Scientist: A tyrosine lies at the center of this site on 7,8-dihydroneopterin aldolase from Nitriliruptoria, with both chains of an antibody Fv gathered around it.

The target is: MGAGDRIELVGLRAYGRHGVQPEEHTRGQPFVVDVTLSVDLRGAGASDALRDTVDYGALADRVRAAITDTRFDLIEALAEHVAGLALDEPRVEEASVRVAKPHAPVPADVGEVAVSVTRSRESAS

The starting binder is: VH: QVQLVESGGGVVQPGRSLRLSCASSGFTVRNFDIHWVRQPPGKGLEWVAFIMGGYGDKYYSDSVKGRFTISRDNSKNTVYLQMNSLRAEDTALYYCARAIEEYSYDNYLAYWGQGTLVTVSS VL: EIVLTQSPSSLSASVQDRVTITCRASQVINKVLAWFQQKPGKAPKLLIYAANTLQSGVPSRFRGSGSGTDFTLTISSLQPEDFATYYCQQVLYVPFTFGGGTKVDIK

Computed backbone of the complex, before any changes:
Amino acid sequence: MGAGDRIELVGLRAYGRHGVQPEEHTRGQPFVVDVTLSVDLRGAGASDALRDTVDYGALADRVRAAITDTRFDLIEALAEHVAGLALDEPRVEEASVRVAKPHAPVPADVGEVAVSVTRSRESAS
Amino acid sequence: QVQLVESGGGVVQPGRSLRLSCASSGFTVRNFDIHWVRQPPGKGLEWVAFIMGGYGDKYYSDSVKGRFTISRDNSKNTVYLQMNSLRAEDTALYYCARAIEEYSYDNYLAYWGQGTLVTVSS
Amino acid sequence: EIVLTQSPSSLSASVQDRVTITCRASQVINKVLAWFQQKPGKAPKLLIYAANTLQSGVPSRFRGSGSGTDFTLTISSLQPEDFATYYCQQVLYVPFTFGGGTKVDIK
């Protein structure tokens, strides 16, 4: 296995309705998602074949759609959902997901609220 | 350097269509959120629509939803506003505007064009 | 939709006066508010974003303050070039609504 090999989808931005406040359920606000995939890249690097890697364009589209088309009270739940999408890719051994809410309705001293989760194929159930 | 130039305004009858262009230079239009904002003569500013940088998700005010379509041609560095089923209340000076930073979640409108006038009258 | 109510709708002032304009949001918008200046026949110009951050190239006599629902634009010593109409805009929730404007005229 390529120790430390990863694919990174950074700064996936979309408007969503996640949050516990009633106004968050009906109005769109921005969310930013980062996904890091632990994947052995040596095969794809040697073969130069698309079939040997993750279709990260398609994954990015699914993550963006998850932000816009689902509704959770907690960004922890959105992060869990996105991790599940990443692990549906057979080559992905581990997925780390960060979900940020840049304009979260929190005290003015906080710039954003974010959660990070890490899930592996063996720990996912 | 950063420049936005609107065109395509004119006088049209109610129920007709018009397409506005926002030709941009000094930045890559795909990387920014681009907005249309209108101002009826002698009145205040009204937000109309925006297209998100990157994936190009589109958002509209309720007053234009279903009639107007925002779009982007990255090869021409240009954003469009297709206005169908025009009404007298759509008469306004139409500005395009760009968000302050690329790939930003903050839609502070730092750069504006000069506007193009749309007049809808019989 | 979030309604922004500006007051006053107009005012008359002299050069070197201190001018205060308010913007009240119908719901909490944290600090996600911008202020614009617009002169006749010209596009709006961004003055302040994030309620209190001065845009590059804007004179320091302009100051923004407030959070939540109540916001203030202050011009500490009015200059001849400051006679204009001022708008607030919230950009937290779509649709990104503007206030109704405050016209600052010479006395």

How do they meet?

Colleague: Numbering runs sequentially along each chain, with HC and LC marking the binder's heavy and light chains; unmarked residues are the target's. That tyrosine, Y15, touches HC F50, HC M52, HC Y59, LC V94 and LC F96, and hydrogen-bonds to HC N107. Around it, the heavy chain engages R13 and R64, the light chain covers the stretch from E23 to Q29, and both reach H103. All structures and binding effects here are computed estimates, untested by experiment.

Scientist: Weaker or stronger: the binder with HC N107→Q?

Colleague: Neither, by prediction. Glutamine carries the same amide one carbon farther out and keeps the hydrogen bond to Y15. A salt bridge also appears between LC K31 and the target's D109, without evident benefit. The starting design remains the current lead.

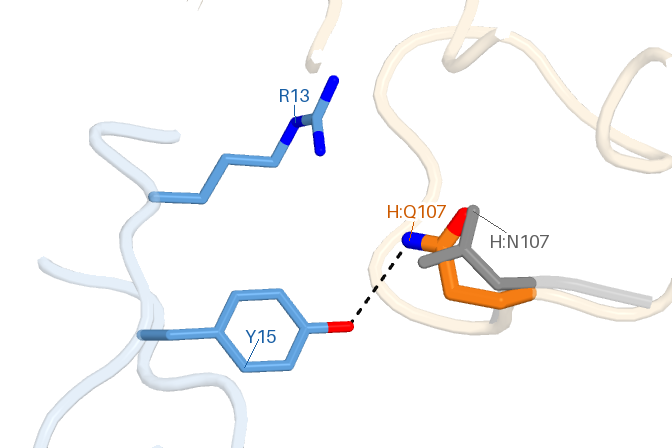
HC N107→Q near R13 and Y15, with the old side chain gray, the new one orange and target residues blue. These views use one predicted model apiece and draw its polar contacts as dashes; the description keeps to bonds found in a majority of the models.

Scientist: What does HC Y59→W + HC Y105→M do to affinity for the target?

Colleague: It raises the predicted affinity. In CDR-H2, HC Y59 touches only Y15, whereas the broader tryptophan ring also reaches R17 and G28. In CDR-H3, methionine keeps the old tyrosine's nonpolar contacts with V32 and P102 but gives up P30. Elsewhere, HC D57 gains a hydrogen bond to T68, LC V94 settles against G28, and LC N30 loses its bond to the A104 backbone.

The tryptophan's wider reach is a plausible cause, though this mutant alone cannot separate the swaps. Both go into the current lead.

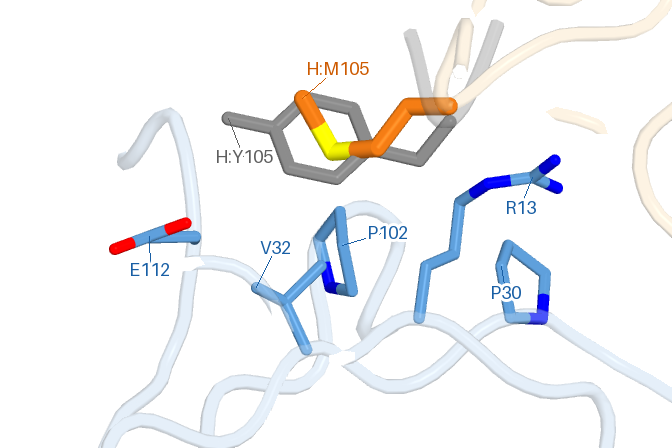
HC Y105→M, with target residues R13, P30, V32, P102 and E112.

Scientist: Assume HC Y55→S is introduced. Is binding predicted to drop?

Colleague: No, it's predicted to stay level. The tyrosine rests against D61 and R64 on a target helix. Serine retains only R64, and the bond from HC D57 to T68 disappears. The ring seems to contribute little here, but removing it gains nothing, so the swap is not kept.

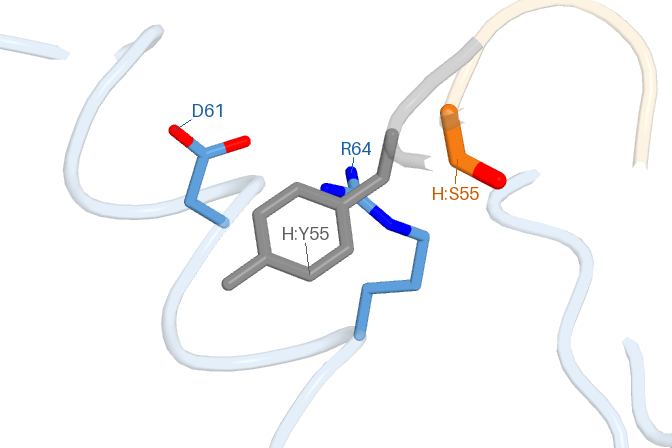
HC Y55→S beside target residues D61 and R64.

Scientist: Is it true that HC D57→Y would leave binding unaffected?

Colleague: No, modelled binding would drop sharply. The aspartate hydrogen-bonds to T68, while the mutant has no reliable placement on the target, so its contacts can't be read. The previous mutant loses that same bond harmlessly, which suggests the trouble is the ring's bulk or the loss of negative charge near R64. The aspartate stays.

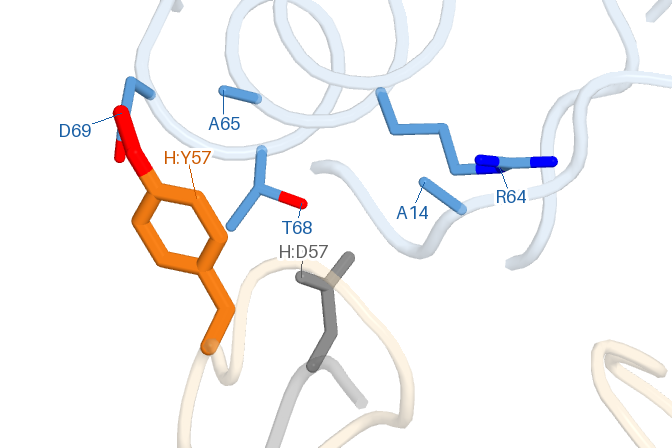
HC D57→Y, with target residues A14, R64, A65, T68 and D69.

Scientist: What is the expected affinity change for the HC M105→L mutant?

Colleague: None to speak of. Methionine lies against V32 and P102, and the shorter, branched leucine reaches only P102. Either nonpolar side chain apparently serves on this patch. The current lead keeps methionine.

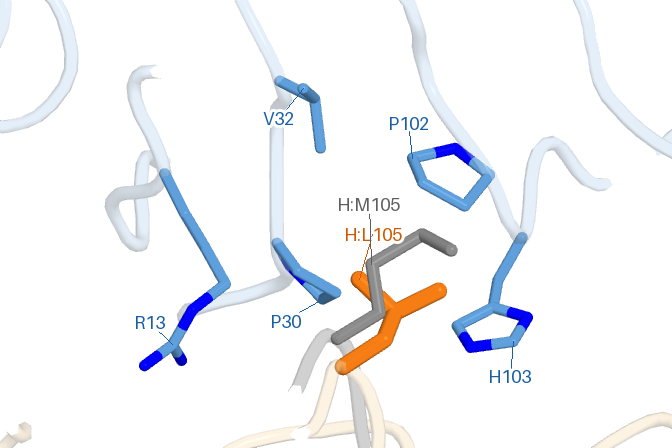
HC M105→L, with target residues R13, P30, V32, P102 and H103.

Scientist: Judge the LC V94→E mutant: does binding drop?

Colleague: No, it's predicted to climb. This CDR-L3 valine touches Y15 and G28, and its backbone hydrogen-bonds to that of G28. Glutamate gives up Y15 but keeps the rest, and adds a side-chain hydrogen bond to the G28 backbone. Glycine leaves its backbone accessible, which may be why a polar partner suits it.

The surroundings shift too. HC Y103 and LC E1 gain backbone hydrogen bonds to R13 and E23 respectively, HC D57 lets go of T68, and LC Y93 leaves R27. HC K65 comes close to R27, a like charge. The mutant becomes the current lead.

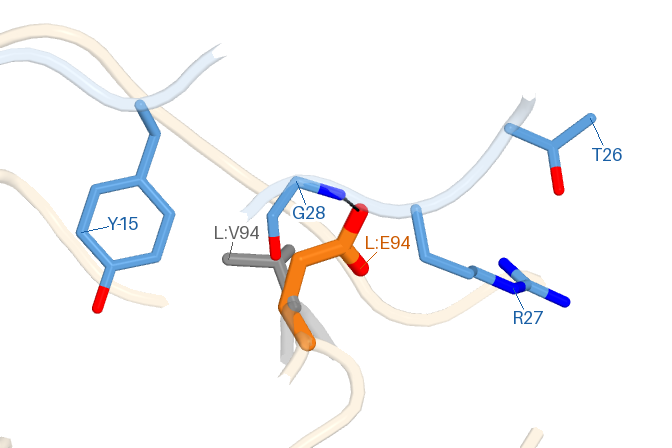
LC V94→E, with target residues Y15, T26, R27 and G28.

Scientist: Is the binder weaker or stronger with HC W59→Y?

Colleague: Much weaker, the prediction says. In the current lead, the tryptophan spans Y15, R17, G28 and T68, while the restored tyrosine touches Y15 alone. Other contacts rearrange: HC M105 trades V32 for Y15, LC Y93 regains R27, and LC N30 bonds to the H103 backbone, but LC E1 and LC L92 lose their backbone bonds to E23 and H103.

This reversal isolates one half of the earlier pair. Tryptophan matters in this background, probably because it bridges neighboring parts of the site, and it stays.

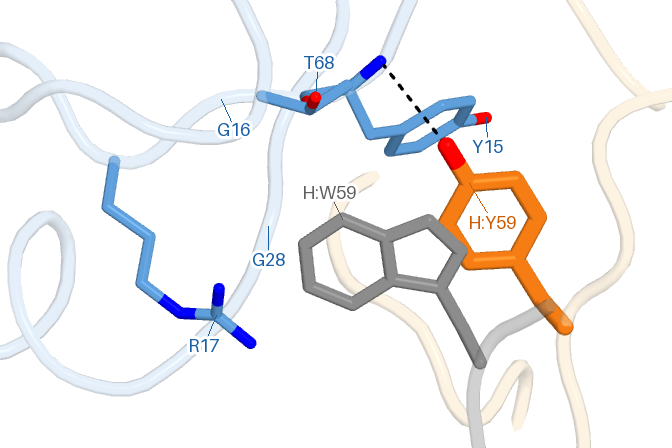
HC W59→Y, with target residues Y15, G16, R17, G28 and T68.

Scientist: What does HC N107→D + LC Y93→K do to affinity?

Colleague: It lowers the computed affinity greatly. Beforehand, HC N107 bonds to Y15 and LC Y93 lies against E23, E24 and Q29. Afterward, no trustworthy bound arrangement emerges. Lysine might seem a match for those glutamates, while aspartate could be costly to bury beside Y15, but the blame can't be assigned to either. Neither is carried forward.

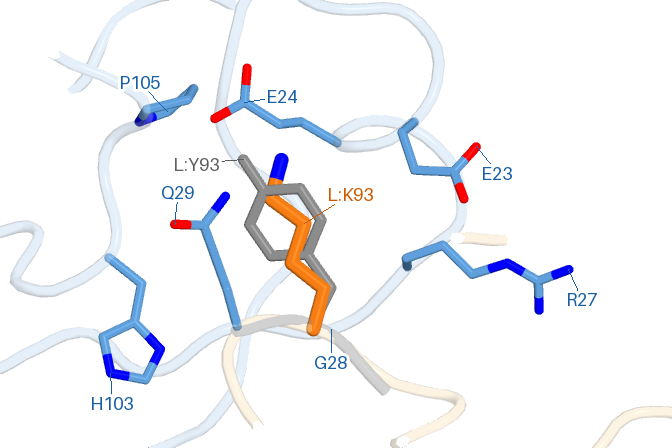
LC Y93→K, with the mutant laid onto the earlier design's pose, near target residues including E23, E24, R27 and Q29.

Scientist: Suppose HC Y103→V is introduced. Is binding predicted to drop?

Colleague: Yes, it's predicted to drop a long way. The tyrosine's backbone hydrogen-bonds to R13, whereas valine makes no consistent contact with the target. That hardly explains so large a loss. Valine branches close to the backbone and might change the shape of CDR-H3, but that is inference. The tyrosine is retained.

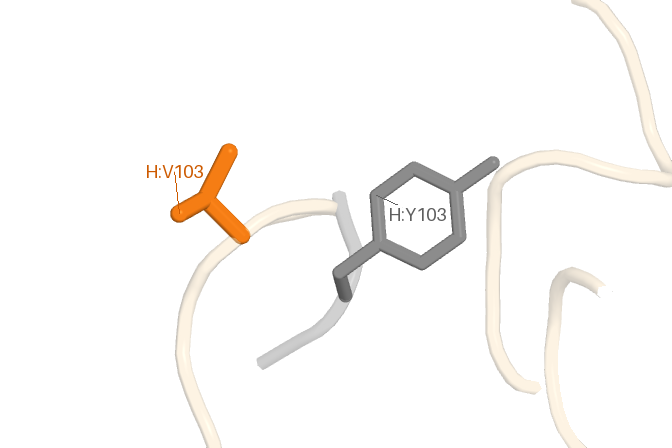
HC Y103→V, with the old binder laid onto the new pose and no target residue near enough to draw.

Scientist: Would HC S104→D leave binding unaffected?

Colleague: No, predicted binding would fall steeply. Serine and aspartate both make a backbone hydrogen bond to R13, so the contacts don't account for it. One possibility is that another negative charge unsettles an already acidic CDR-H3. The current lead is unchanged.

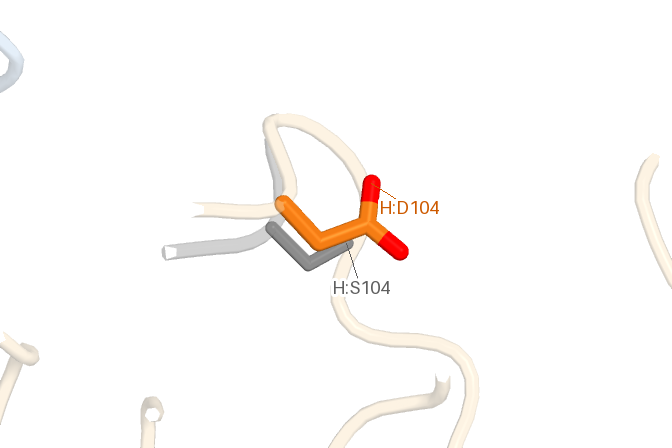
HC S104→D, with no target residue close enough to be shown.

Scientist: What affinity change is expected for LC Y93→N?

Colleague: Essentially none is expected. The tyrosine covers E23, E24 and Q29, and the smaller asparagine touches just Q29, so the ring looks dispensable. HC Y103 also loses its backbone bond to R13, a further sign that this bond alone doesn't explain the valine result. The swap is not adopted.

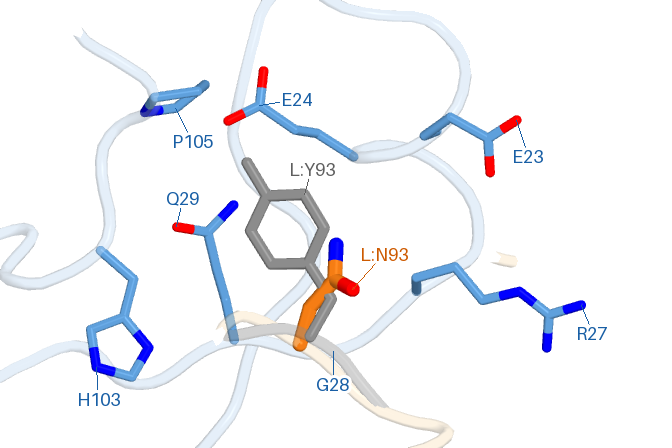
LC Y93→N, with target residues including E23, E24, R27 and Q29.

Scientist: Judge LC Y93→I + LC E94→Q: does binding drop?

Colleague: Yes, in the model it drops. Isoleucine keeps E24 and Q29 and exchanges E23 for R27. Glutamine still rests on G28 and keeps the backbone-to-backbone bond, but the side-chain hydrogen bond is gone. HC K65 moves away from R27, which doesn't rescue the mutant.

Since LC position 93 tolerates asparagine, losing the glutamate is the likelier cause, although isoleucine isn't tried alone. Both swaps are set aside.

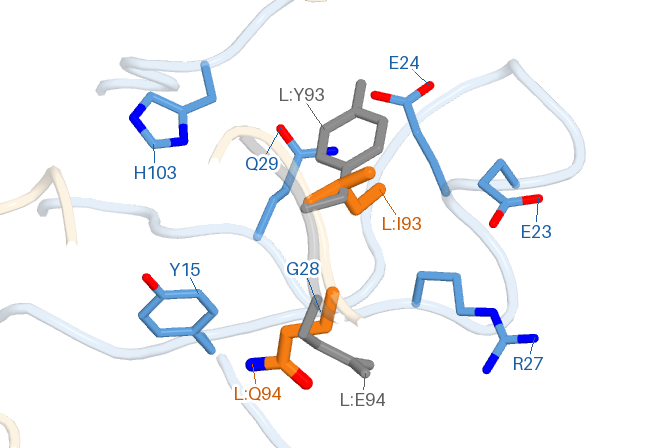
LC Y93→I + LC E94→Q, with target residues including E23, E24, R27, G28 and Q29.

Scientist: Weaker or stronger with HC N107→H?

Colleague: Far weaker, by prediction. Asparagine hydrogen-bonds to Y15, and with histidine the binder can't be placed with any certainty. Glutamine is tolerated here, so extra length alone is unlikely to be the problem. A rigid ring may fail to fit where a flexible amide can. Asparagine stays.

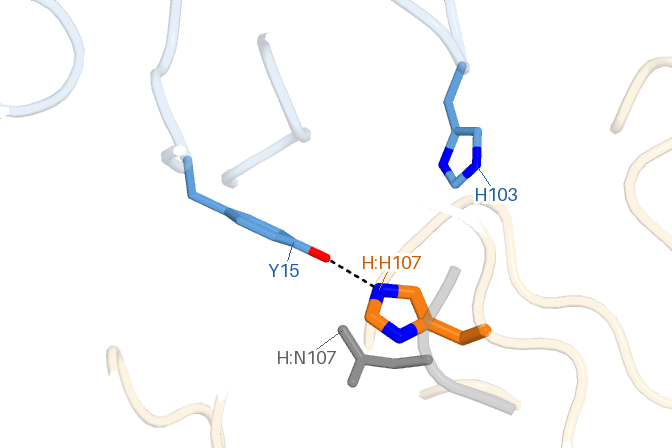
HC N107→H beside target residues Y15 and H103.

Scientist: What does LC L92→F do to the binder's affinity?

Colleague: It raises the modelled affinity. Leucine leans on H103 and hydrogen-bonds to it through the backbone. Phenylalanine preserves both interactions and extends to P105. Aromatic rings stack well against proline, which plausibly explains the gain. It comes even though HC D57 loses a salt bridge with R64 and HC Y103 loses its backbone bond to R13. This becomes the current lead.

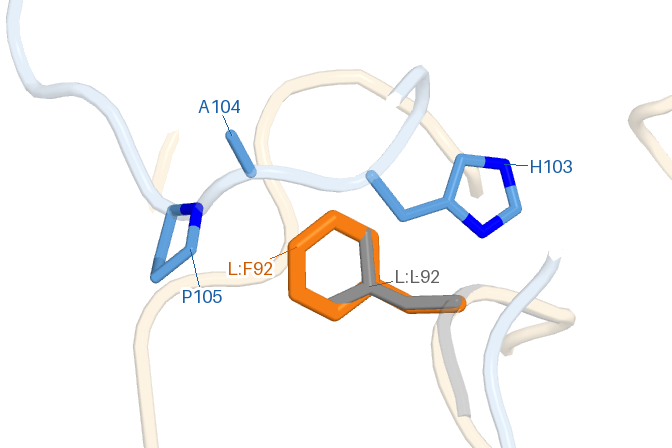
LC L92→F, with target residues H103, A104 and P105.

Scientist: Which design comes out best overall?

Colleague: The one carrying HC Y59→W + HC Y105→M + LC L92→F + LC V94→E. It is predicted to bind far better than the start, and its interface is modelled with confidence.

Its sequence is: VH: QVQLVESGGGVVQPGRSLRLSCASSGFTVRNFDIHWVRQPPGKGLEWVAFIMGGYGDKWYSDSVKGRFTISRDNSKNTVYLQMNSLRAEDTALYYCARAIEEYSMDNYLAYWGQGTLVTVSS VL: EIVLTQSPSSLSASVQDRVTITCRASQVINKVLAWFQQKPGKAPKLLIYAANTLQSGVPSRFRGSGSGTDFTLTISSLQPEDFATYYCQQVFYEPFTFGGGTKVDIK

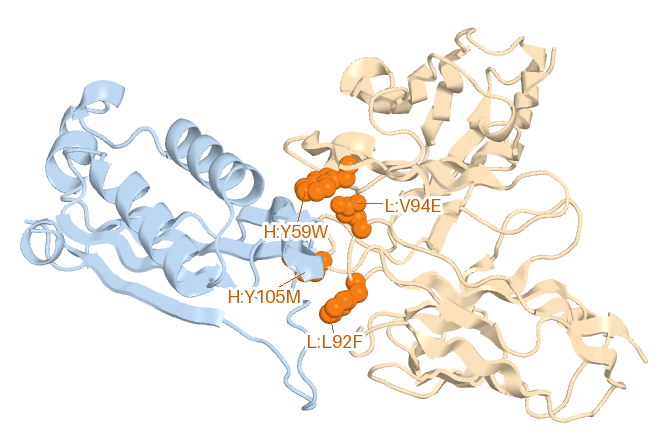
The whole final complex, with the target pale blue, the binder pale orange and side chains that differ from the start as orange spheres.

Scientist: So what does this target want from a binder?

Colleague: The predictions favor enclosing Y15, with tryptophan at HC 59 reaching on to R17 and G28, and a neutral amide at HC 107 supplying a hydrogen bond. They favor glutamate at LC 94 for the G28 backbone, and phenylalanine at LC 92 across H103 and P105. HC F50, HC M52 and LC F96 also line Y15, and HC D33 pairs with R13, though these are never varied.

There is latitude at HC 105 for methionine or leucine, and at HC 55 and LC 93 for a smaller polar residue. The predictions argue against tyrosine at HC 57 or HC 59, histidine at HC 107, and the pairs HC N107→D + LC Y93→K and LC Y93→I + LC E94→Q. They also favor keeping HC Y103 and HC S104, whose side chains appear to matter even without touching the target.